Q: The target is the bacterial NGG1p interacting factor NIF3: MSRVKVVTFVPIESADKVRRALGVAGAGKIGEYSFCSYSVVGKGRFVPGANASPHIGEPGKSEVVEEERIEVVCEREDAKNVIAAMKETHPYEEVAFDIYPLFDEEDL

The starting binder is this nanobody: EVQLVESGGGLVQTGDSLRLSCAASGSNLSNILAAWFRQAPGKQRELVARVFIDGRTYYADFAKVRFTISRDTAKQTVYLQMSSLRPEDTAVYYCAVPRYRDLYWGQGTQVTVSS

Predicted complex (target, then binder):
Amino acid sequence: MSRVKVVTFVPIESADKVRRALGVAGAGKIGEYSFCSYSVVGKGRFVPGANASPHIGEPGKSEVVEEERIEVVCEREDAKNVIAAMKETHPYEEVAFDIYPLFDEEDL
Amino acid sequence: EVQLVESGGGLVQTGDSLRLSCAASGSNLSNILAAWFRQAPGKQRELVARVFIDGRTYYADFAKVRFTISRDTAKQTVYLQMSSLRPEDTAVYYCAVPRYRDLYWGQGTQVTVSS
């Protein structure tokens, strides 16, 4: 079965609920371990457009926000549902996320 | 605001069946993920089952044969039908729903299975 890595960028204050939602949806299962993820704190940078309704900042003004880059592995067949659950808990109007395909060791 | 209320727990004997209910208010359950978790004394909370927005279900290995998750959108309720209960199923059962930029949990319902 193929796997993907889902990556999202979350303001620090919301990171725990987004991380938990990813796990509730089935991401982060590795053997007998569940709710597995990795994250790192960094800075998100953006300029909201004139028509945006930003969670943080004002339209047209450059912003720097402390965020967690959260990454988690899940089965490819579950990815749509994992992402949907993540979006339901994510604070941003436009959720930034990436989906990376992964090789399985047995296919190398 | 979403509120989740679990019910249907109680004291039962090995081999009995129970149906747990998770009633939601403040949300439509038709297009969201819902899940049941359980937590036994001294243990971590663990997944029992989930139902996805597309209707697919997933079960933990211990639940695959004996438990069924379902959703009734007319009643805004998620069910967990448990059969062939065993003492190791003794736990507080919680439902969880990610919705409206938050993750909601119910208060839990106690299930106790005596031998």

How does it sit?

A: All structures and binding effects here are computed; none is measured. Numbering runs sequentially along each chain, with no antibody scheme.

The nanobody covers a mostly helical patch. Its F37, L103 and W105 gather around target V24, while its L33 and R50 lie against target A25. CDR2 reaches target D78 and N81, and CDR3 forms salt bridges with target K17 and E88.

Q: The first design changes L to P at position 33, Y to I at 58, Y to K at 100 and R to I at 101. L33 rests on target A25, and Y58 grazes target K29. Y100 and R101 make backbone hydrogen bonds to target E88, and R101 also holds target P91. Is this a stronger binder?

A: No, it is predicted to be far weaker, with no reliable pose. Proline may distort CDR1 and isoleucine lacks arginine's polar reach, but four simultaneous mutations obscure the cause.

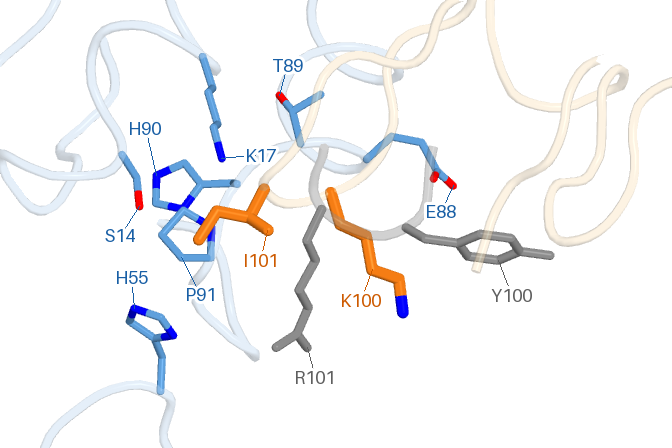
R to I at 101 and Y to K at 100 near target E88 and P91, with old side chains gray, new ones orange and target residues blue. In every panel, a dashed line is a polar contact in that particular model; the description keeps to bonds found in a majority of the models.

Q: Next come R to E at position 50 and Y to W at 58. R50 hydrogen-bonds to the backbone of target V24, while Y58 skims target K29. True or false: binding changes very little compared with the incumbent, the best design so far.

A: False; predicted binding deteriorates sharply, and no dependable pose emerges. Glutamate cannot donate a hydrogen bond to a backbone carbonyl as arginine can, which may contribute.

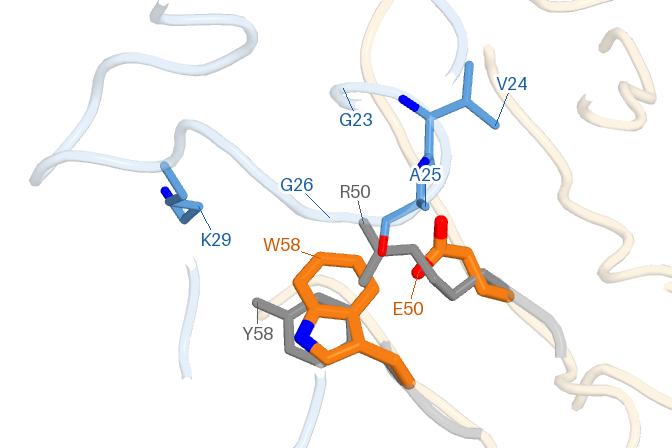
R to E at 50 and Y to W at 58, overlaid on the incumbent's pose near target V24, A25 and K29.

Q: Take I to Q at position 53, D to K at 54, Y to W at 58 and D to N at 102. The first three original residues only brush the target, but D102 forms a salt bridge with target K17. Verdict?

A: Strongly detrimental in the prediction, with the placement uncertain. Neutralizing the partner of target K17 could hurt, though so could the CDR2 mutations.

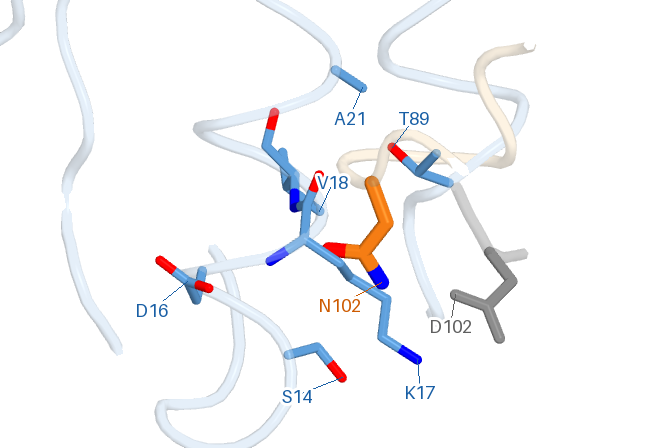
D to N at 102, overlaid on the incumbent's pose near target K17.

Q: Now L to Y at position 33, R to Y at 50, F to L at 52 and R to G at 99. L33 and R50 meet target A25, F52 leans on target N81, and R99 pairs with target E88. Does this bind more strongly?

A: No, it is expected to bind much more weakly, and it finds no convincing pose. Two tyrosines may crowd target A25, while glycine gives up a salt bridge.

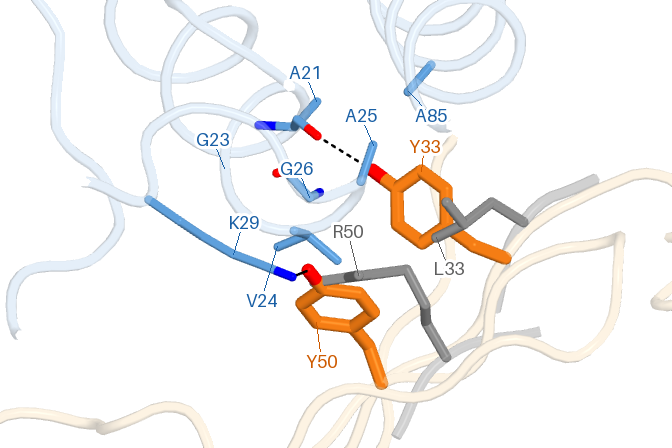
R to Y at 50 and L to Y at 33 beside target V24 and A25.

Q: Consider I to F at position 32 with R to G at 99. I32 lightly touches target E88, the salt-bridge partner of R99. True or false: binding hardly changes.

A: False; modelled binding falls steeply, leaving no trustworthy pose. The lost charge pair, a looser CDR3 or the bulky new ring could each be responsible.

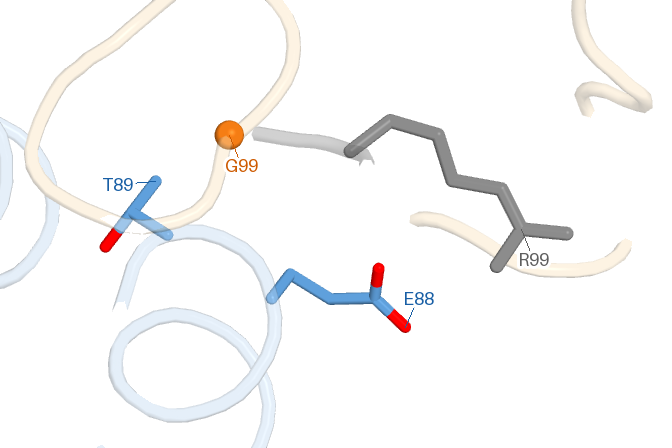
R to G at 99, overlaid on the incumbent's pose near target E88 and T89.

Q: Another design has I to V at position 32 and R to K at 101. I32 grazes target E88; R101 bonds to the backbones of target E88 and P91. Verdict?

A: Beneficial by prediction, so both mutations enter the incumbent. V32 settles against target E88, and binder F52 gains contact with target A25. K101 keeps the backbone bond to target E88, though it loses P91 in this model. The smaller side chains may allow closer seating, but neither can be credited alone.

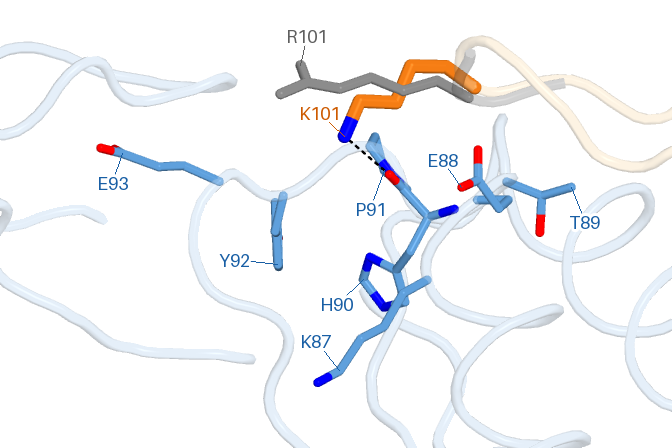
R to K at 101 beside target E88 and P91.

Q: From there, D to Q at position 54 and K to L at 101. D54 now hydrogen-bonds to target N81, and K101 to the backbone of target E88. Is this variant stronger?

A: No, it is computed to be far weaker and cannot be placed reliably. Leucine could make the same backbone bond, so the side chain's character may matter at 101, unless the change at 54 is responsible.

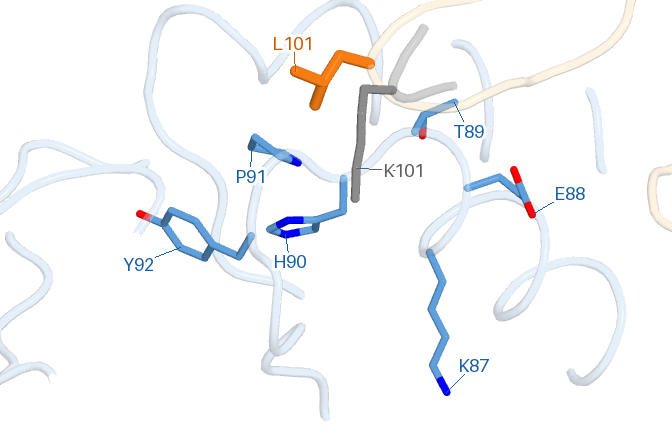
K to L at 101 near target E88 and P91.

Q: Then K to N at position 101 and L to I at 103. K101 bonds to target E88, and L103 lies on target R20 and V24. True or false: binding stays much the same.

A: False; predicted binding deteriorates. N101 keeps the backbone bond, but I103 trades target V24 for A21. Binder W105 also loses target V24, and binder P98 shifts from target A85 to V24. Isoleucine's earlier branching plausibly upsets this hydrophobic cluster.

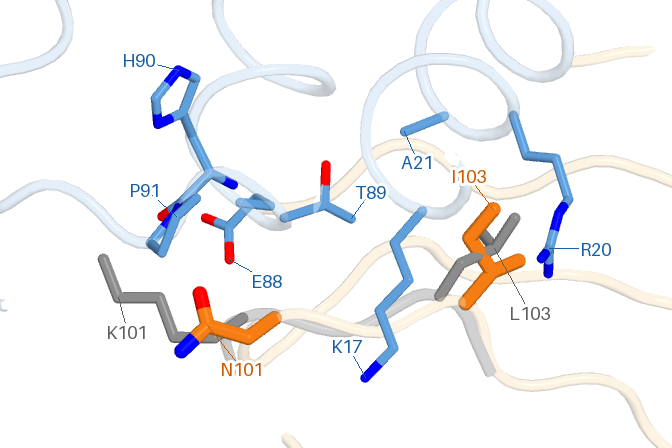
K to N at 101 and L to I at 103 near target R20, A21 and E88.

Q: What about L to F at position 33 and R to E at 50? Both original residues touch target A25, and R50 bonds to target V24. Verdict?

A: Heavily detrimental in the model, with no credible pose. Glutamate again removes a hydrogen-bond donor, and phenylalanine may be too large for the space.

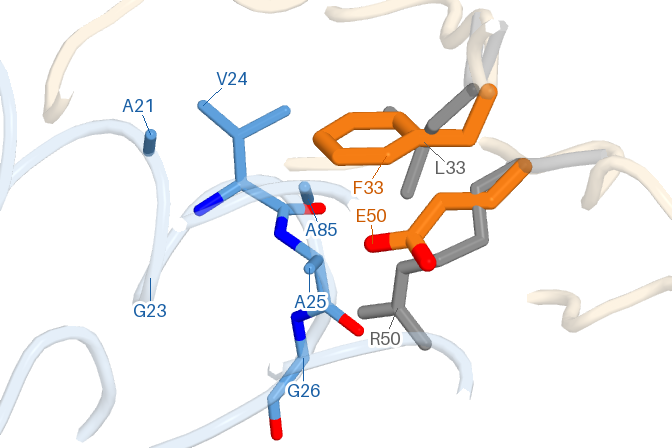
R to E at 50 and L to F at 33, overlaid on the incumbent's pose near target V24 and A25.

Q: Next, V to P at position 32 and R to K at 56. V32 contacts target E88; R56 bonds to the backbone of target E77 and pairs with target D78. Is binding stronger?

A: No, it is predicted to bind about as well, so the incumbent stays. K56 preserves both interactions, and P32 touches target A84, A85 and E88. Binder L33 adds target V24 and A85, and binder Y58 bonds to target D78. These extra contacts bring no clear benefit.

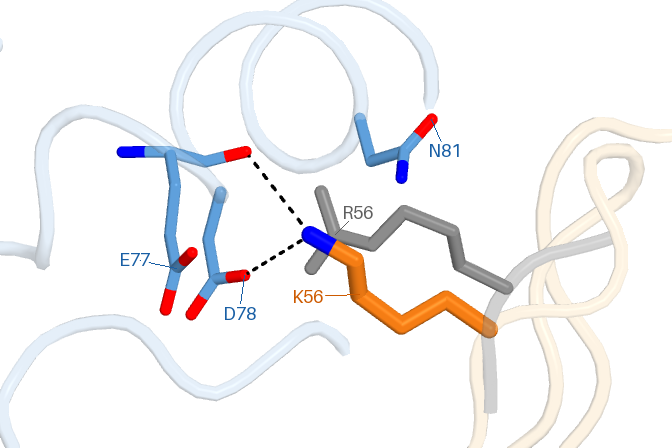
R to K at 56 beside target E77, D78 and N81.

Q: Now L to I at position 29, F to Y at 52, P to I at 98 and Y to K at 100. L29 has no lasting contact, F52 meets target A25 and N81, P98 rests on target A85, and Y100 now just brushes target E88. True or false: little changes.

A: False; computed binding weakens. Y52 adds a hydrogen bond to the backbone of target A25, I98 lies against target A21 and E88, and K100 makes a backbone bond to E88. Target K17 gains a backbone bond from binder K101 but loses its salt bridge with binder D102. Replacing the rigid proline may rearrange CDR3 unfavorably.

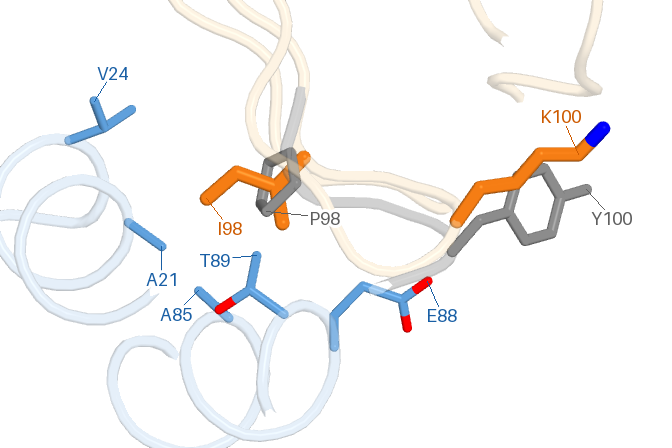
P to I at 98 and Y to K at 100 near target A21, A85 and E88.

Q: Suppose F to Y at position 52 is paired with R to K at 56. F52 covers target A25 and N81, and R56 engages target E77 and D78. Verdict?

A: Beneficial, as predicted binding improves, and both mutations carry forward. Y52 keeps the ring's contacts and hydrogen-bonds to the backbone of target A25. K56 forms salt bridges with both target E77 and D78. The added hydroxyl and the extra charge pairing may both help, though neither mutation is tested alone.

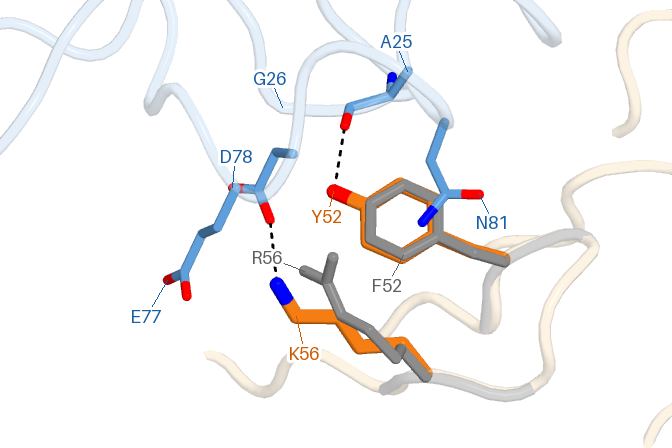
F to Y at 52 and R to K at 56 beside target A25, E77, D78 and N81.

Q: Next are L to W at position 33, Y to V at 52, K to Y at 101 and L to V at 103. In this incumbent, L33 touches target A25 and A85, Y52 target A25 and N81, K101 target E88 and P91, and L103 target R20 and V24. A stronger binder?

A: No, a far weaker one by prediction, without a settled pose. Tryptophan may overfill its space while the valines leave gaps.

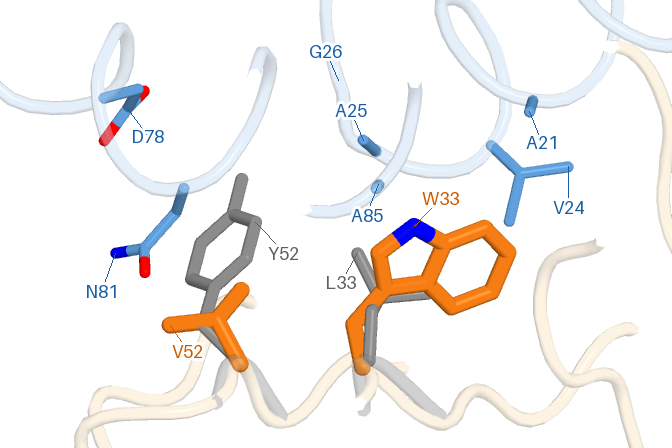
L to W at 33 and Y to V at 52, overlaid on the incumbent's pose near target A25, N81 and A85.

Q: Take Y to N at position 52, I to A at 53, K to R at 56 and Y to P at 100. Y52 holds target A25 and N81, and K56 target E77 and D78. I53 skims target N81 and A84, and Y100 target E88. True or false: binding is largely unaffected.

A: False; expected binding drops greatly, and the pose is unresolved. Arginine has already served at 56, so the missing ring at 52 or the proline in CDR3 seems a likelier cause.

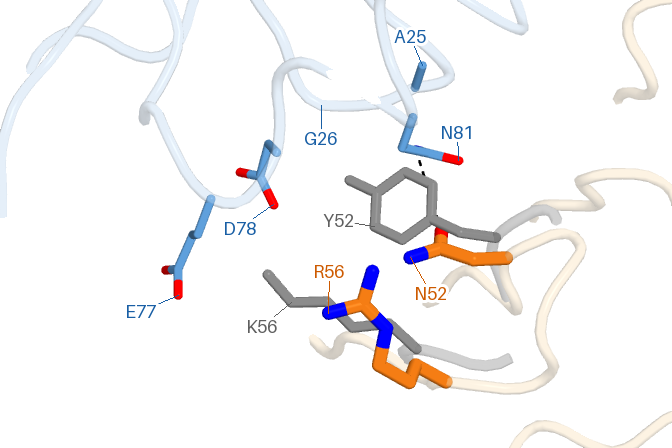
Y to N at 52 and K to R at 56 near target A25, D78 and N81.

Q: Then L to Y at position 33 and R to N at 50. L33 sits on target A25 and A85, and R50 bonds to target V24. Verdict?

A: Severely detrimental as modelled, with no reliable placement. Asparagine is probably too short to replace arginine's bond, and tyrosine may crowd the helices.

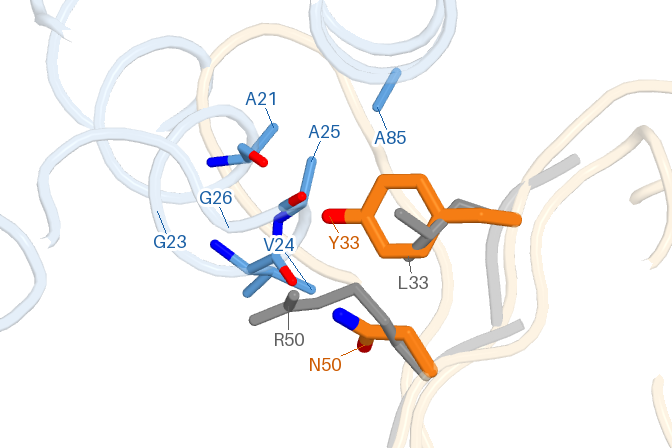
L to Y at 33 and R to N at 50, overlaid on the incumbent's pose near target V24, A25 and A85.

Q: Consider D to N at position 54 and Y to N at 58. D54 hydrogen-bonds to target N81, while Y58 has no consistent partner. Is this stronger?

A: No, predicted binding is about the same, and the incumbent stands. N54 only grazes target N81, and N58 target D78. The hydrogen bond from 54 appears dispensable.

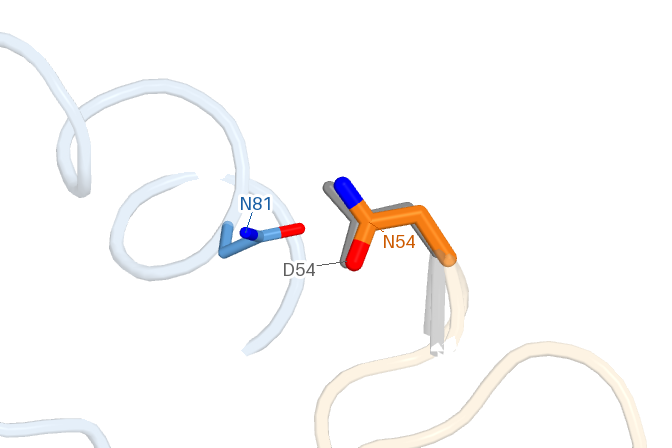
D to N at 54 beside target N81.

Q: Now Y to L at position 52 and L to P at 103. Y52 engages target A25 and N81, and L103 target R20 and V24. True or false: this makes little difference.

A: False; computed binding is far poorer, with no pose to trust. Leucine lacks tyrosine's ring and hydroxyl, and proline may both bend CDR3 and uncover target V24.

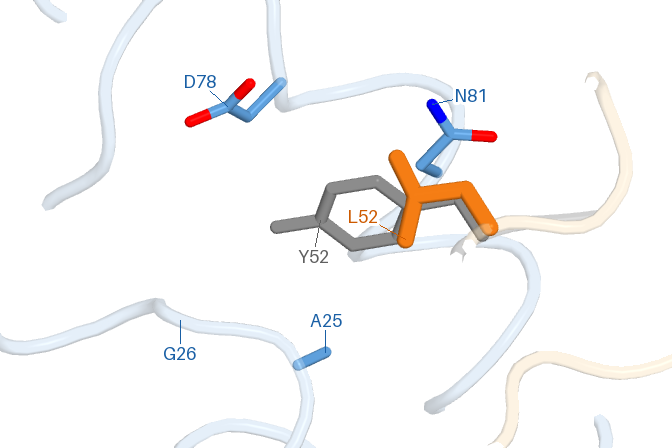
Y to L at 52, overlaid on the incumbent's pose near target A25 and N81.

Q: Next, R to K at position 50 and D to P at 102. R50 bonds to the backbone of target V24, and D102 pairs with target K17. Verdict?

A: Predicted to be very detrimental, with the pose in doubt. Lysine keeps the charge but perhaps not arginine's bonding geometry, and proline cannot form the salt bridge.

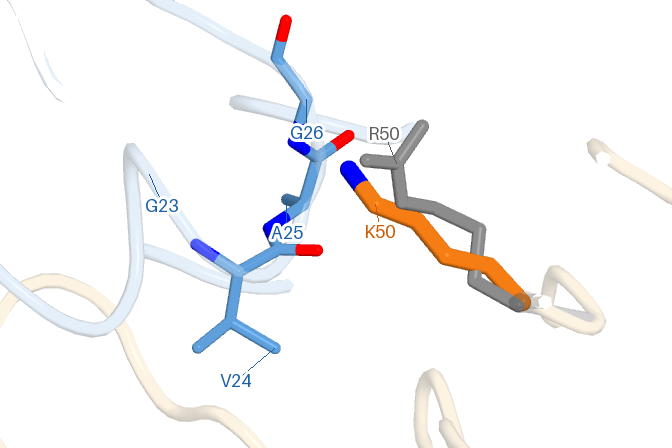
R to K at 50, overlaid on the incumbent's pose near target V24 and A25.

Q: Another design has A to L at position 34, I to A at 53, Y to N at 58 and Y to L at 100. A34 and Y58 lack stable contacts, I53 brushes target N81 and A84, and Y100 target E88. Is it a stronger binder?

A: Yes, it is predicted to be stronger, and it becomes the incumbent. L34 makes no regular contact, while A53, N58 and L100 merely graze target N81, D78 and E88, respectively. Elsewhere, binder L33 gains target V24, and binder K56 bonds to the backbone of target E77. The mutated residues' own contacts do not explain the gain; a subtle reseating might.

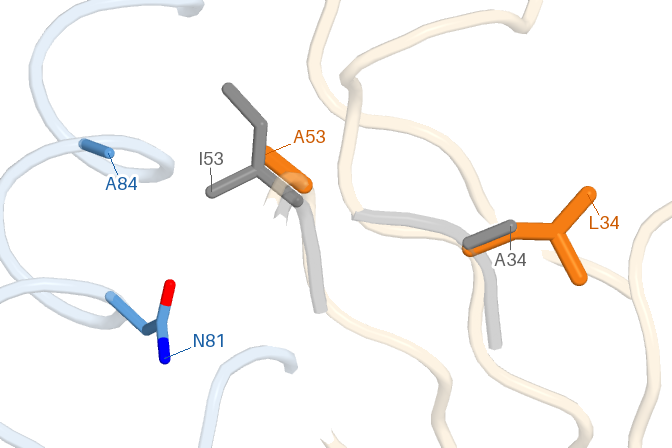
I to A at 53 and A to L at 34, with target N81 and A84.

Q: Which design comes out best overall?

A: That one, which is predicted to bind far better than the start, with moderate confidence in its interface. It carries V32, L34, Y52, A53, K56, N58, L100 and K101: EVQLVESGGGLVQTGDSLRLSCAASGSNLSNVLLAWFRQAPGKQRELVARVYADGKTNYADFAKVRFTISRDTAKQTVYLQMSSLRPEDTAVYYCAVPRLKDLYWGQGTQVTVSS

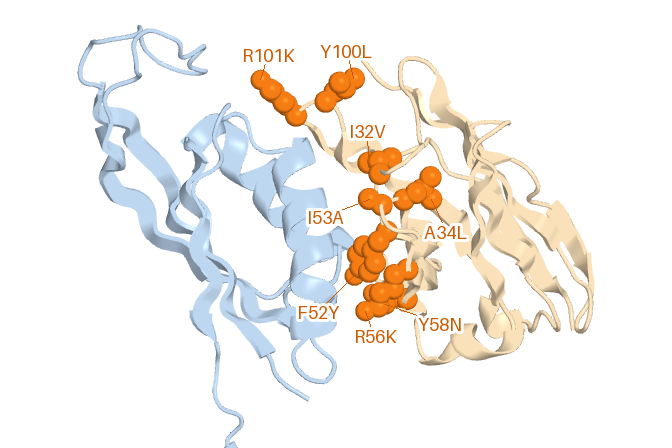
The whole final complex, with the target pale blue, the binder pale orange and side chains that differ from the start as orange spheres.

Q: What does this target want from a binder?

A: The predictions favor a close hydrophobic fit around target V24 and A25, supplied by binder L33, F37, L103 and W105. They also favor hydrogen-bond donors for the backbone there: arginine at binder position 50 and tyrosine at 52, whose ring also covers target N81. Around that core they favor complementary charges, with binder K56 facing target E77 and D78, R99 facing target E88, and D102 facing target K17. In CDR3, proline at 98 and a long, positive residue at 101 appear to suit the loop's backbone pairing with target E88.

Peripheral binder positions 53, 54, 58 and 100 accept some change, and 32 accepts compact side chains. Designs fare poorly in the predictions when they put an aromatic or proline at 33, lose the ring at 52, put a hydrophobic residue at 101, or replace R50, P98, R99, D102 or L103. Since every design changes several residues together, these preferences remain inferences.